# Designing an antibody against a Rieske domain-containing protein

How does an antibody grip a surface that mixes charged side chains with nonpolar ones? This site on a Rieske domain-containing protein sets glutamates, an aspartate and a lysine among methionine, isoleucine and prolines, mostly in loops. Covering nonpolar groups generally pays, but taking water away from a charge is costly.

Target sequence: MFYVCKLDDLEIGDSIKLEQYKPPIAVIRGESGQVYAIDDTCTHAEASFCDGFVEGDTVECPLHMSVFCLKTGAPDNPPAIKAVATHIVNIKDGDVFIEVQR

Starting antibody Fv: VH: EVQLVQSGAEVKKPGASVKVSCKASGYTFTNTILHWVRQAPGQGLEWIGGILTGSGRTKYRRKFQGRVTMTADTSTSTVYMELSSLRSEDTAVYYCTRWSISDDGELTAYWGQGTLVTVSS VL: DVQVTQSPSSLSASVGDRVTITCRSSQSLLLSDGDNVLSWYLHKPGKAPQLLIWGASDRASGVPDRFSGSGSGTDFTLTISSLQPEDFATYYCLQLLYDPDTFGQGTKVEIK

Co-folded model of the target and the binder:
Amino acid sequence: MFYVCKLDDLEIGDSIKLEQYKPPIAVIRGESGQVYAIDDTCTHAEASFCDGFVEGDTVECPLHMSVFCLKTGAPDNPPAIKAVATHIVNIKDGDVFIEVQR
Amino acid sequence: EVQLVQSGAEVKKPGASVKVSCKASGYTFTNTILHWVRQAPGQGLEWIGGILTGSGRTKYRRKFQGRVTMTADTSTSTVYMELSSLRSEDTAVYYCTRWSISDDGELTAYWGQGTLVTVSS
Amino acid sequence: DVQVTQSPSSLSASVGDRVTITCRSSQSLLLSDGDNVLSWYLHKPGKAPQLLIWGASDRASGVPDRFSGSGSGTDFTLTISSLQPEDFATYYCLQLLYDPDTFGQGTKVEIK
Repeated sequence: MFYVCKLDDLEIGDSIKLEQYKPPIAVIRGESGQVYAIDDTCTHAEASFCDGFVEGDTVECPLHMSVFCLKTGAPDNPPAIKAVATHIVNIKDGDVFIEVQR
Repeated sequence: EVQLVQSGAEVKKPGASVKVSCKASGYTFTNTILHWVRQAPGQGLEWIGGILTGSGRTKYRRKFQGRVTMTADTSTSTVYMELSSLRSEDTAVYYCTRWSISDDGELTAYWGQGTLVTVSS
Repeated sequence: DVQVTQSPSSLSASVGDRVTITCRSSQSLLLSDGDNVLSWYLHKPGKAPQLLIWGASDRASGVPDRFSGSGSGTDFTLTISSLQPEDFATYYCLQLLYDPDTFGQGTKVEIK
């Protein structure tokens, strides 16, 4: 498990990019208040989801209008057609941790 | 069943504006993209732009920038496309369309029935 | 803008013929993962366009086996192995990788 941040320091719609991983991991708080972890690189282009637009529990790729589900990593629409990997998020006593699934 | 139902045909004079509606049903409307495509008589299909229905973020083909406005009303699950400063060259059938990835990873395309807009003196 | 050029612009054929249509993109449509972001559509007057092929080679649901797509990068082909009466239509390729999304100019398949 890897410590990310305090939950209270991650606002709705904010993200943290974990550049120590290859590929990097995006930790994103959806509008539901839930925290998700996905591979940060969009499958259709080398774009960062941390630069994307969060709406509901989805993120839009910043380069093209492909929308990804934060829970499953799956795209809703082209140009992206492949899902990104997701990782386990654990919240303990207001602290956010991830467990990388690689 | 996914359906996209468009407003009826319109006849306009040059210089006027037209607003075409597209009502979606059979899927979760928000956080998706809808596109507009047109076909003028004797011409091929031409992409106009797209809208992300939740945020209202839009992207337009450059030739339409400044003349087209797309909006979404989440309470009625309806997208609108307004084209201003109409010219005779804007006479076309206008389609709304959704291109979606299913749970099985398959691309599916849904199209409205089309709306004929005629621009004449 | 990416240019997408179809060949031929029109053709005449008989029921049962094998028909081949090509699509050439000015930029590669191949993603780093090996997928091509190219689709083929069928369009008849008075009807909405119908998706036939996506990802260059994958048939859409409900599309008959006589339709197949091939190619990669910049050169793509739609093949109809045995033309049927309902296949007389205009066919378009569409690239979805580059902004703006671009249709080819169309290929009209007419009865001989």

All structures here are computed models, and the outcomes are predictions drawn from them, not measurements. The prefixes H: and L: mark the antibody's heavy and light chains, each numbered sequentially, and unprefixed residues belong to the target. Each trial modifies, and is compared with, the current lead, initially the starting design.

## Trial 1: H:G54K

Is H:G54K favourable or unfavourable for binding?

Result: Unfavourable, by prediction. H:Gly54 in CDR-H2 only grazes Glu55. Lysine might seem a natural partner for that acid, but the variant cannot be placed reliably on the target. The loop may need glycine's small size or backbone freedom.

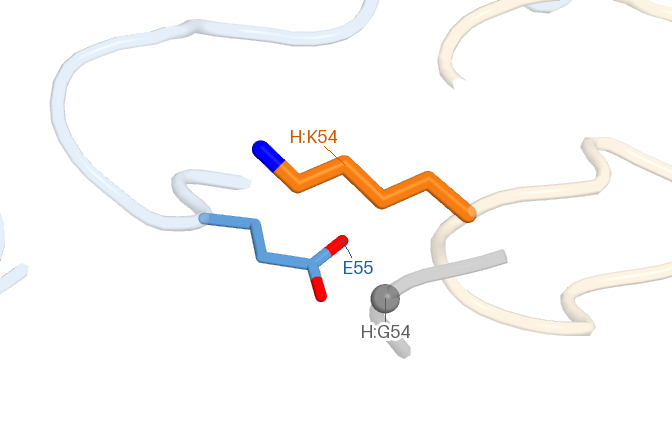
H:G54K beside Glu55, with the old residue in gray, the new one in orange and the target in blue. In every panel, a dashed line is a polar contact in that particular model; the description keeps to bonds found in a majority of the models.

## Trial 2: H:G50W + H:K59W

Does H:G50W + H:K59W improve, impair or maintain binding?

Result: It is expected to impair binding. In CDR-H2, H:Gly50 lightly brushes Met65 and H:Lys59 rests against it. With both replaced, the model finds no dependable binding arrangement. The bulky rings may crowd the methionine, though neither can be blamed separately.

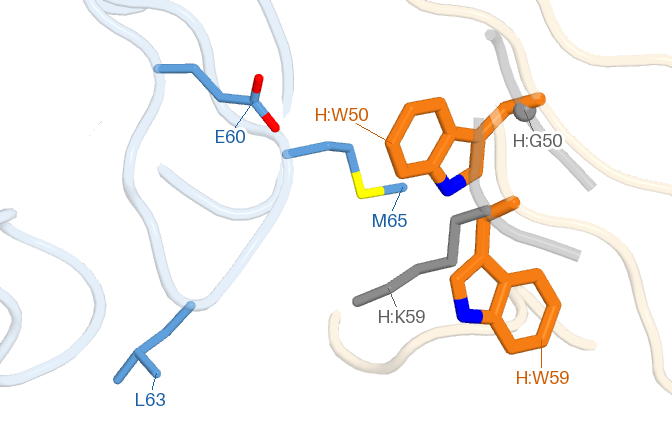
H:G50W + H:K59W with target residues Glu60, Leu63 and Met65.

## Trial 3: H:I33Y

Would H:I33Y hurt how this binder sticks to the target?

Result: No, it is predicted to help, and this variant becomes the current lead. H:Ile33 in CDR-H1 lies against Met65 and Asn77, while tyrosine keeps only Met65. H:Asn31 also loses Thr58, and L:Asp35 loses Ile81. An aromatic ring may suit methionine's polarizable sulfur, but the contacts alone do not explain the gain.

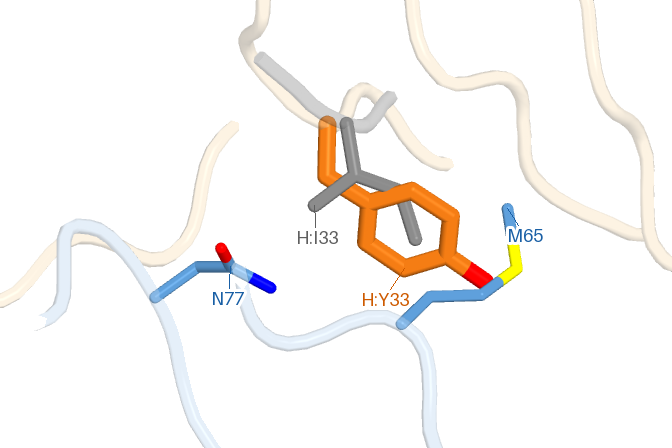
H:I33Y with target residues Met65 and Asn77.

## Trial 4: H:K59V

What impact does H:K59V have on binding strength?

Result: Predicted binding strength decreases, so H:Lys59 stays. Both side chains touch Met65. Elsewhere, H:Asn31 and H:Thr32 gain hydrogen bonds to Glu55 and Asp76 respectively, and H:Leu52 trades Val67 for Glu55. Lysine's reach or positive charge may suit this acidic neighbourhood better than a short, branched hydrocarbon.

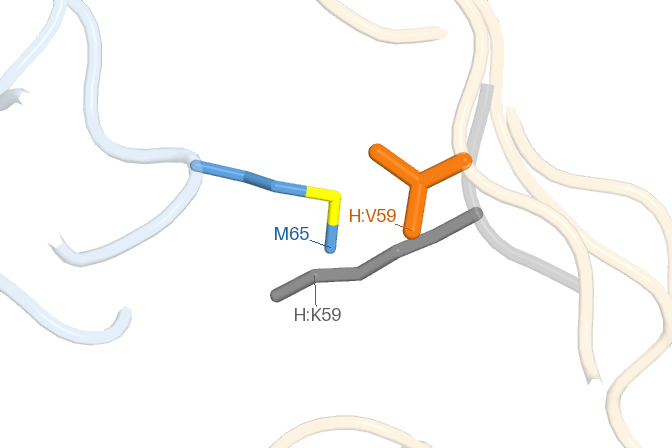
H:K59V with the target's Met65.

## Trial 5: L:V37W

Is L:V37W a favourable substitution?

Result: No, it is predicted to be strongly unfavourable. L:Val37 in CDR-L1 sits against Pro79. Tryptophan spreads across Pro78, Pro79, Ala80 and Ile81 and hydrogen-bonds to the Pro79 backbone. These added contacts do not account for the large drop, though fitting the ring may strain the interface.

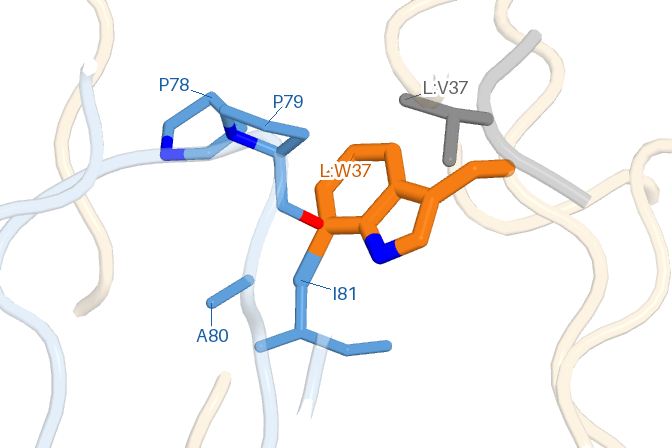
L:V37W with the target loop from Pro78 to Ile81.

## Trial 6: H:L52R

Is H:L52R likely to improve, impair or maintain binding?

Result: It likely impairs binding in the model. H:Leu52 in CDR-H2 touches Glu60, Met65 and Val67. Arginine gives up Met65 but keeps Val67, forms salt bridges with Glu55 and Glu60, and hydrogen-bonds to Thr58. That chemistry looks attractive and leaves the loss unexplained, unless the broad guanidinium group is costly to accommodate.

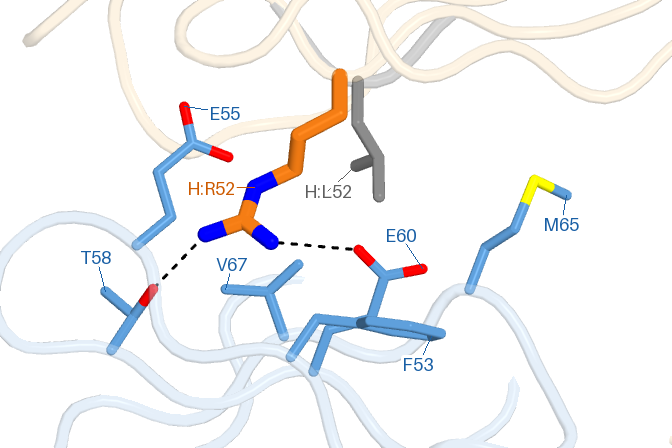
H:L52R with target residues Phe53, Glu55, Thr58, Glu60, Met65 and Val67.

## Trial 7: H:L52K

Would H:L52K weaken the antibody's hold on the target?

Result: No, the prediction is a stronger hold, and the substitution joins the current lead. Lysine exchanges leucine's packing for salt bridges with Glu55 and Glu60. H:Arg57 also pairs with Glu55 and L:Leu97 reaches Pro79, while H:Ser55 loses its backbone hydrogen bond to Glu55. Since arginine bridges the same acids yet fares worse, lysine's slimmer tip probably matters alongside its charge.

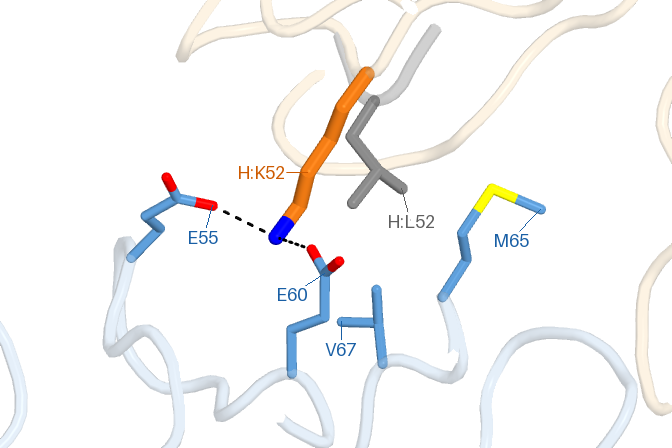
H:L52K with target residues Glu55, Glu60, Met65 and Val67.

## Trial 8: H:S100Y

How does H:S100Y affect binding strength?

Result: Computed binding strength decreases. H:Ser100 in CDR-H3 skims Asp76, Asn77 and Pro78, whereas tyrosine makes only faint contact with Asp76. The ring seems to add bulk without finding a surface to cover.

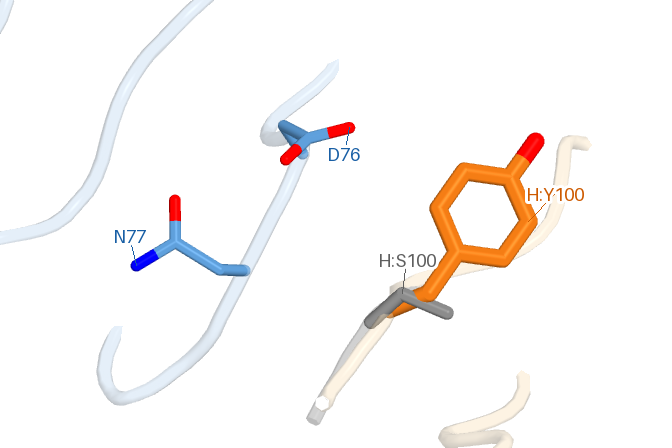
H:S100Y with target residues Asp76 and Asn77.

## Trial 9: H:R98I + H:W99S

Is H:R98I + H:W99S favourable or unfavourable for binding?

Result: Highly unfavourable, the model predicts. In CDR-H3, isoleucine forfeits the salt bridge from H:Arg98 to Asp76. Serine still meets Pro78, but lacks the flat face of H:Trp99 that suits a proline ring. L:Leu96 and L:Leu97 also lose Pro78 and Pro79 respectively. Either substitution, or both, could drive the fall.

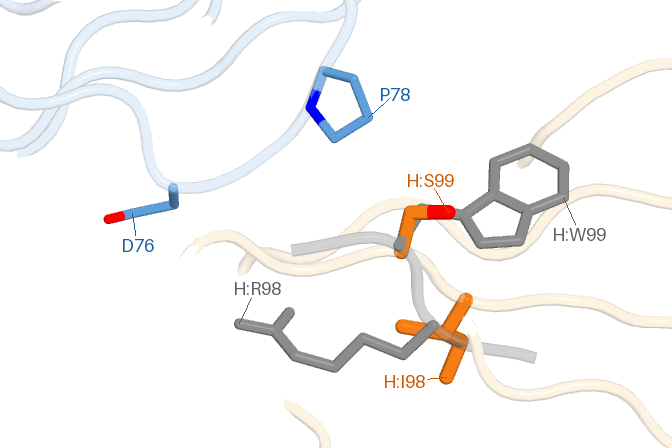
H:R98I + H:W99S with target residues Asp76 and Pro78.

## Trial 10: H:N31Y + H:I101L

Should H:N31Y + H:I101L improve, impair or maintain binding?

Result: It is predicted to impair binding. H:Tyr31 keeps asparagine's contact with Glu55 and adds Gly56, while H:Lys52 stops packing against Glu55. H:Leu101 retains most of isoleucine's contacts, including the backbone hydrogen bond with Asp76, but loses Pro78. The lost packing may matter, although the substitutions are not tested apart.

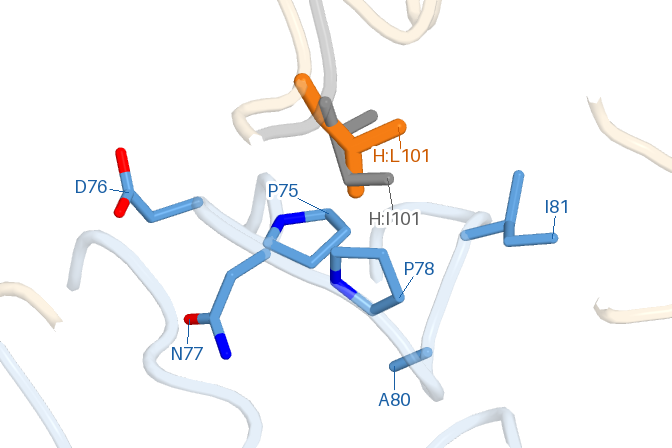
H:I101L with target residues Pro75, Asp76, Asn77, Pro78, Ala80 and Ile81.

## Trial 11: H:R57P

Would H:R57P hurt binding?

Result: Yes, it is predicted to hurt. H:Arg57 in CDR-H2 leans on Phe53 and forms salt bridges with Glu55 and Glu60. Proline makes no lasting contact with the target. Losing the charge pairing is a plausible cause, and proline may also distort the loop.

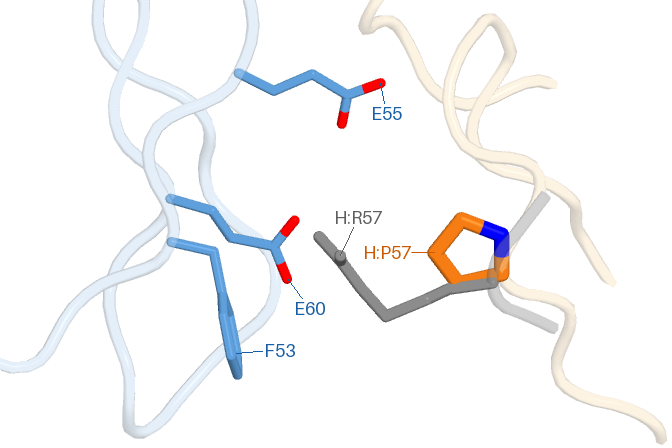
H:R57P with target residues Phe53, Glu55 and Glu60.

## Trial 12: H:G105R

What does H:G105R do to binding strength?

Result: Modelled binding strength falls. H:Gly105 in CDR-H3 scarcely reaches Ile81, while arginine brings a positive charge close to Lys82. Repulsion is a likely reason, since this edge of the site is basic.

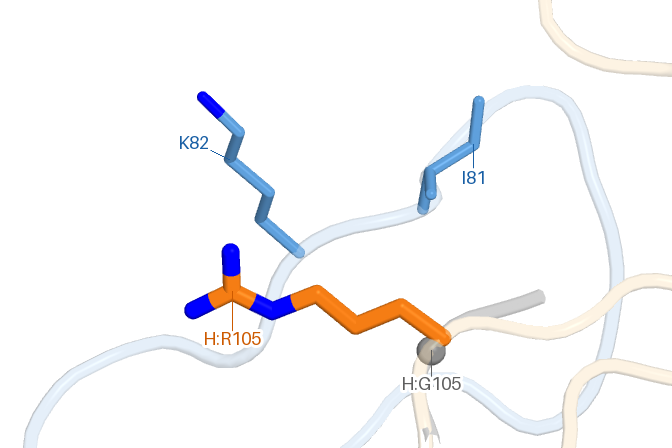
H:G105R with target residues Ile81 and Lys82.

## Trial 13: L:W54Y

Does L:W54Y favour or disfavour binding?

Result: It is predicted to disfavour binding. Although L:Trp54 is a framework residue, it rests against Ile81, and tyrosine holds no consistent contact there. The smaller ring probably falls short of this nonpolar side chain.

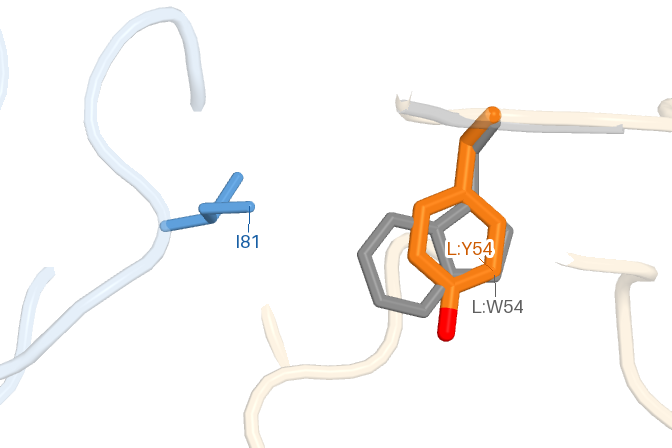
L:W54Y with the target's Ile81.

## Trial 14: L:Y98E + L:D99P

Does L:Y98E + L:D99P improve, impair or maintain binding?

Result: It is expected to improve binding, and both substitutions enter the current lead. Neither original CDR-L3 residue engages the target steadily. Now L:Glu98 grazes His64 and L:Pro99 settles against Met65, while L:Leu97 loses Pro79. Proline may add nonpolar cover and stiffen the loop, but the credit belongs to the pair.

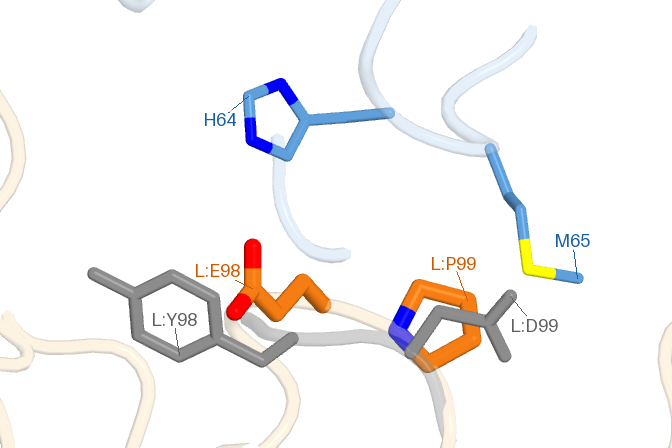
L:Y98E + L:D99P with target residues His64 and Met65.

## Trial 15: H:S100T

Would H:S100T loosen the antibody's grip?

Result: No, no real effect is predicted, and the current lead keeps serine. Threonine replaces glancing contacts with Asp76, Asn77 and Pro78 by a hydrogen bond to the Asp76 backbone. That bond may merely repay the cost of displacing water.

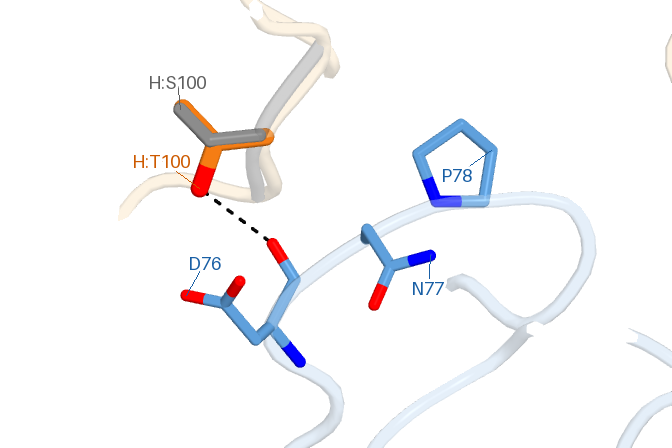
H:S100T with target residues Asp76, Asn77 and Pro78.

## Trial 16: H:K59L + L:L96E

What impact does H:K59L + L:L96E have on binding strength?

Result: Predicted binding strength decreases. H:Leu59 still touches Met65, and L:Glu96 in CDR-L3 still touches Pro78. However, H:Trp99 loses Pro78, and H:Arg57 loses its salt bridge to Glu55. A carboxylate may sit poorly against proline, but replacing H:Lys59 is also unfavourable in trial 4, so either substitution could contribute.

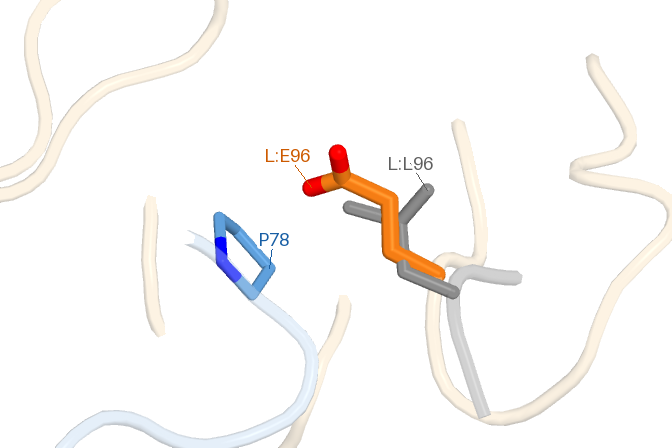
L:L96E with the target's Pro78.

## Which design ranks highest?

The lead from trial 14 does, carrying H:I33Y + H:L52K + L:Y98E + L:D99P. It is predicted to bind far better than the start, and its interface is modelled with confidence. In this complex, H:Tyr33 lies against Glu60, Met65 and Val67 and hydrogen-bonds to Glu60, which may help explain its advantage.

Final sequence: VH: EVQLVQSGAEVKKPGASVKVSCKASGYTFTNTYLHWVRQAPGQGLEWIGGIKTGSGRTKYRRKFQGRVTMTADTSTSTVYMELSSLRSEDTAVYYCTRWSISDDGELTAYWGQGTLVTVSS VL: DVQVTQSPSSLSASVGDRVTITCRSSQSLLLSDGDNVLSWYLHKPGKAPQLLIWGASDRASGVPDRFSGSGSGTDFTLTISSLQPEDFATYYCLQLLEPPDTFGQGTKVEIK

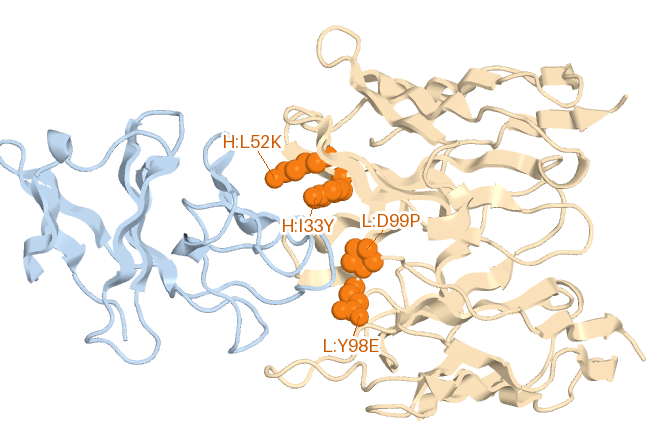
The whole final complex, with the target pale blue, the binder pale orange and the side chains that differ from the start as orange spheres.

## What does this target want from a binder?

The predictions favour charges matched locally: H:Lys52 and H:Arg57 facing Glu55 and Glu60, H:Arg98 facing Asp76, and the acidic L:Asp33 and L:Asp35 beside Lys82. At H:52, lysine is preferred to both leucine and arginine.

They also favour closely fitted packing. Met65 is covered by aromatic H:Tyr33, compact L:Pro99 and the long chain of H:Lys59. Pro78 meets the nonpolar H:Trp99, H:Ile101, H:Leu107 and L:Leu96, with H:Ile101 also bonding backbone to backbone with Asp76. Pro79 suits small L:Val37, while Ile81 suits the broad ring of L:Trp54.

The predictions disfavour large replacements at H:Gly54, H:Ser100 and L:Val37, a positive charge near Lys82, and proline at H:57. The largest predicted losses come from putting tryptophan at L:37 and from replacing H:Arg98 and H:Trp99 together. Extra contacts alone are a poor guide here, as the favoured side chains appear to match the size of their space as well as its chemistry.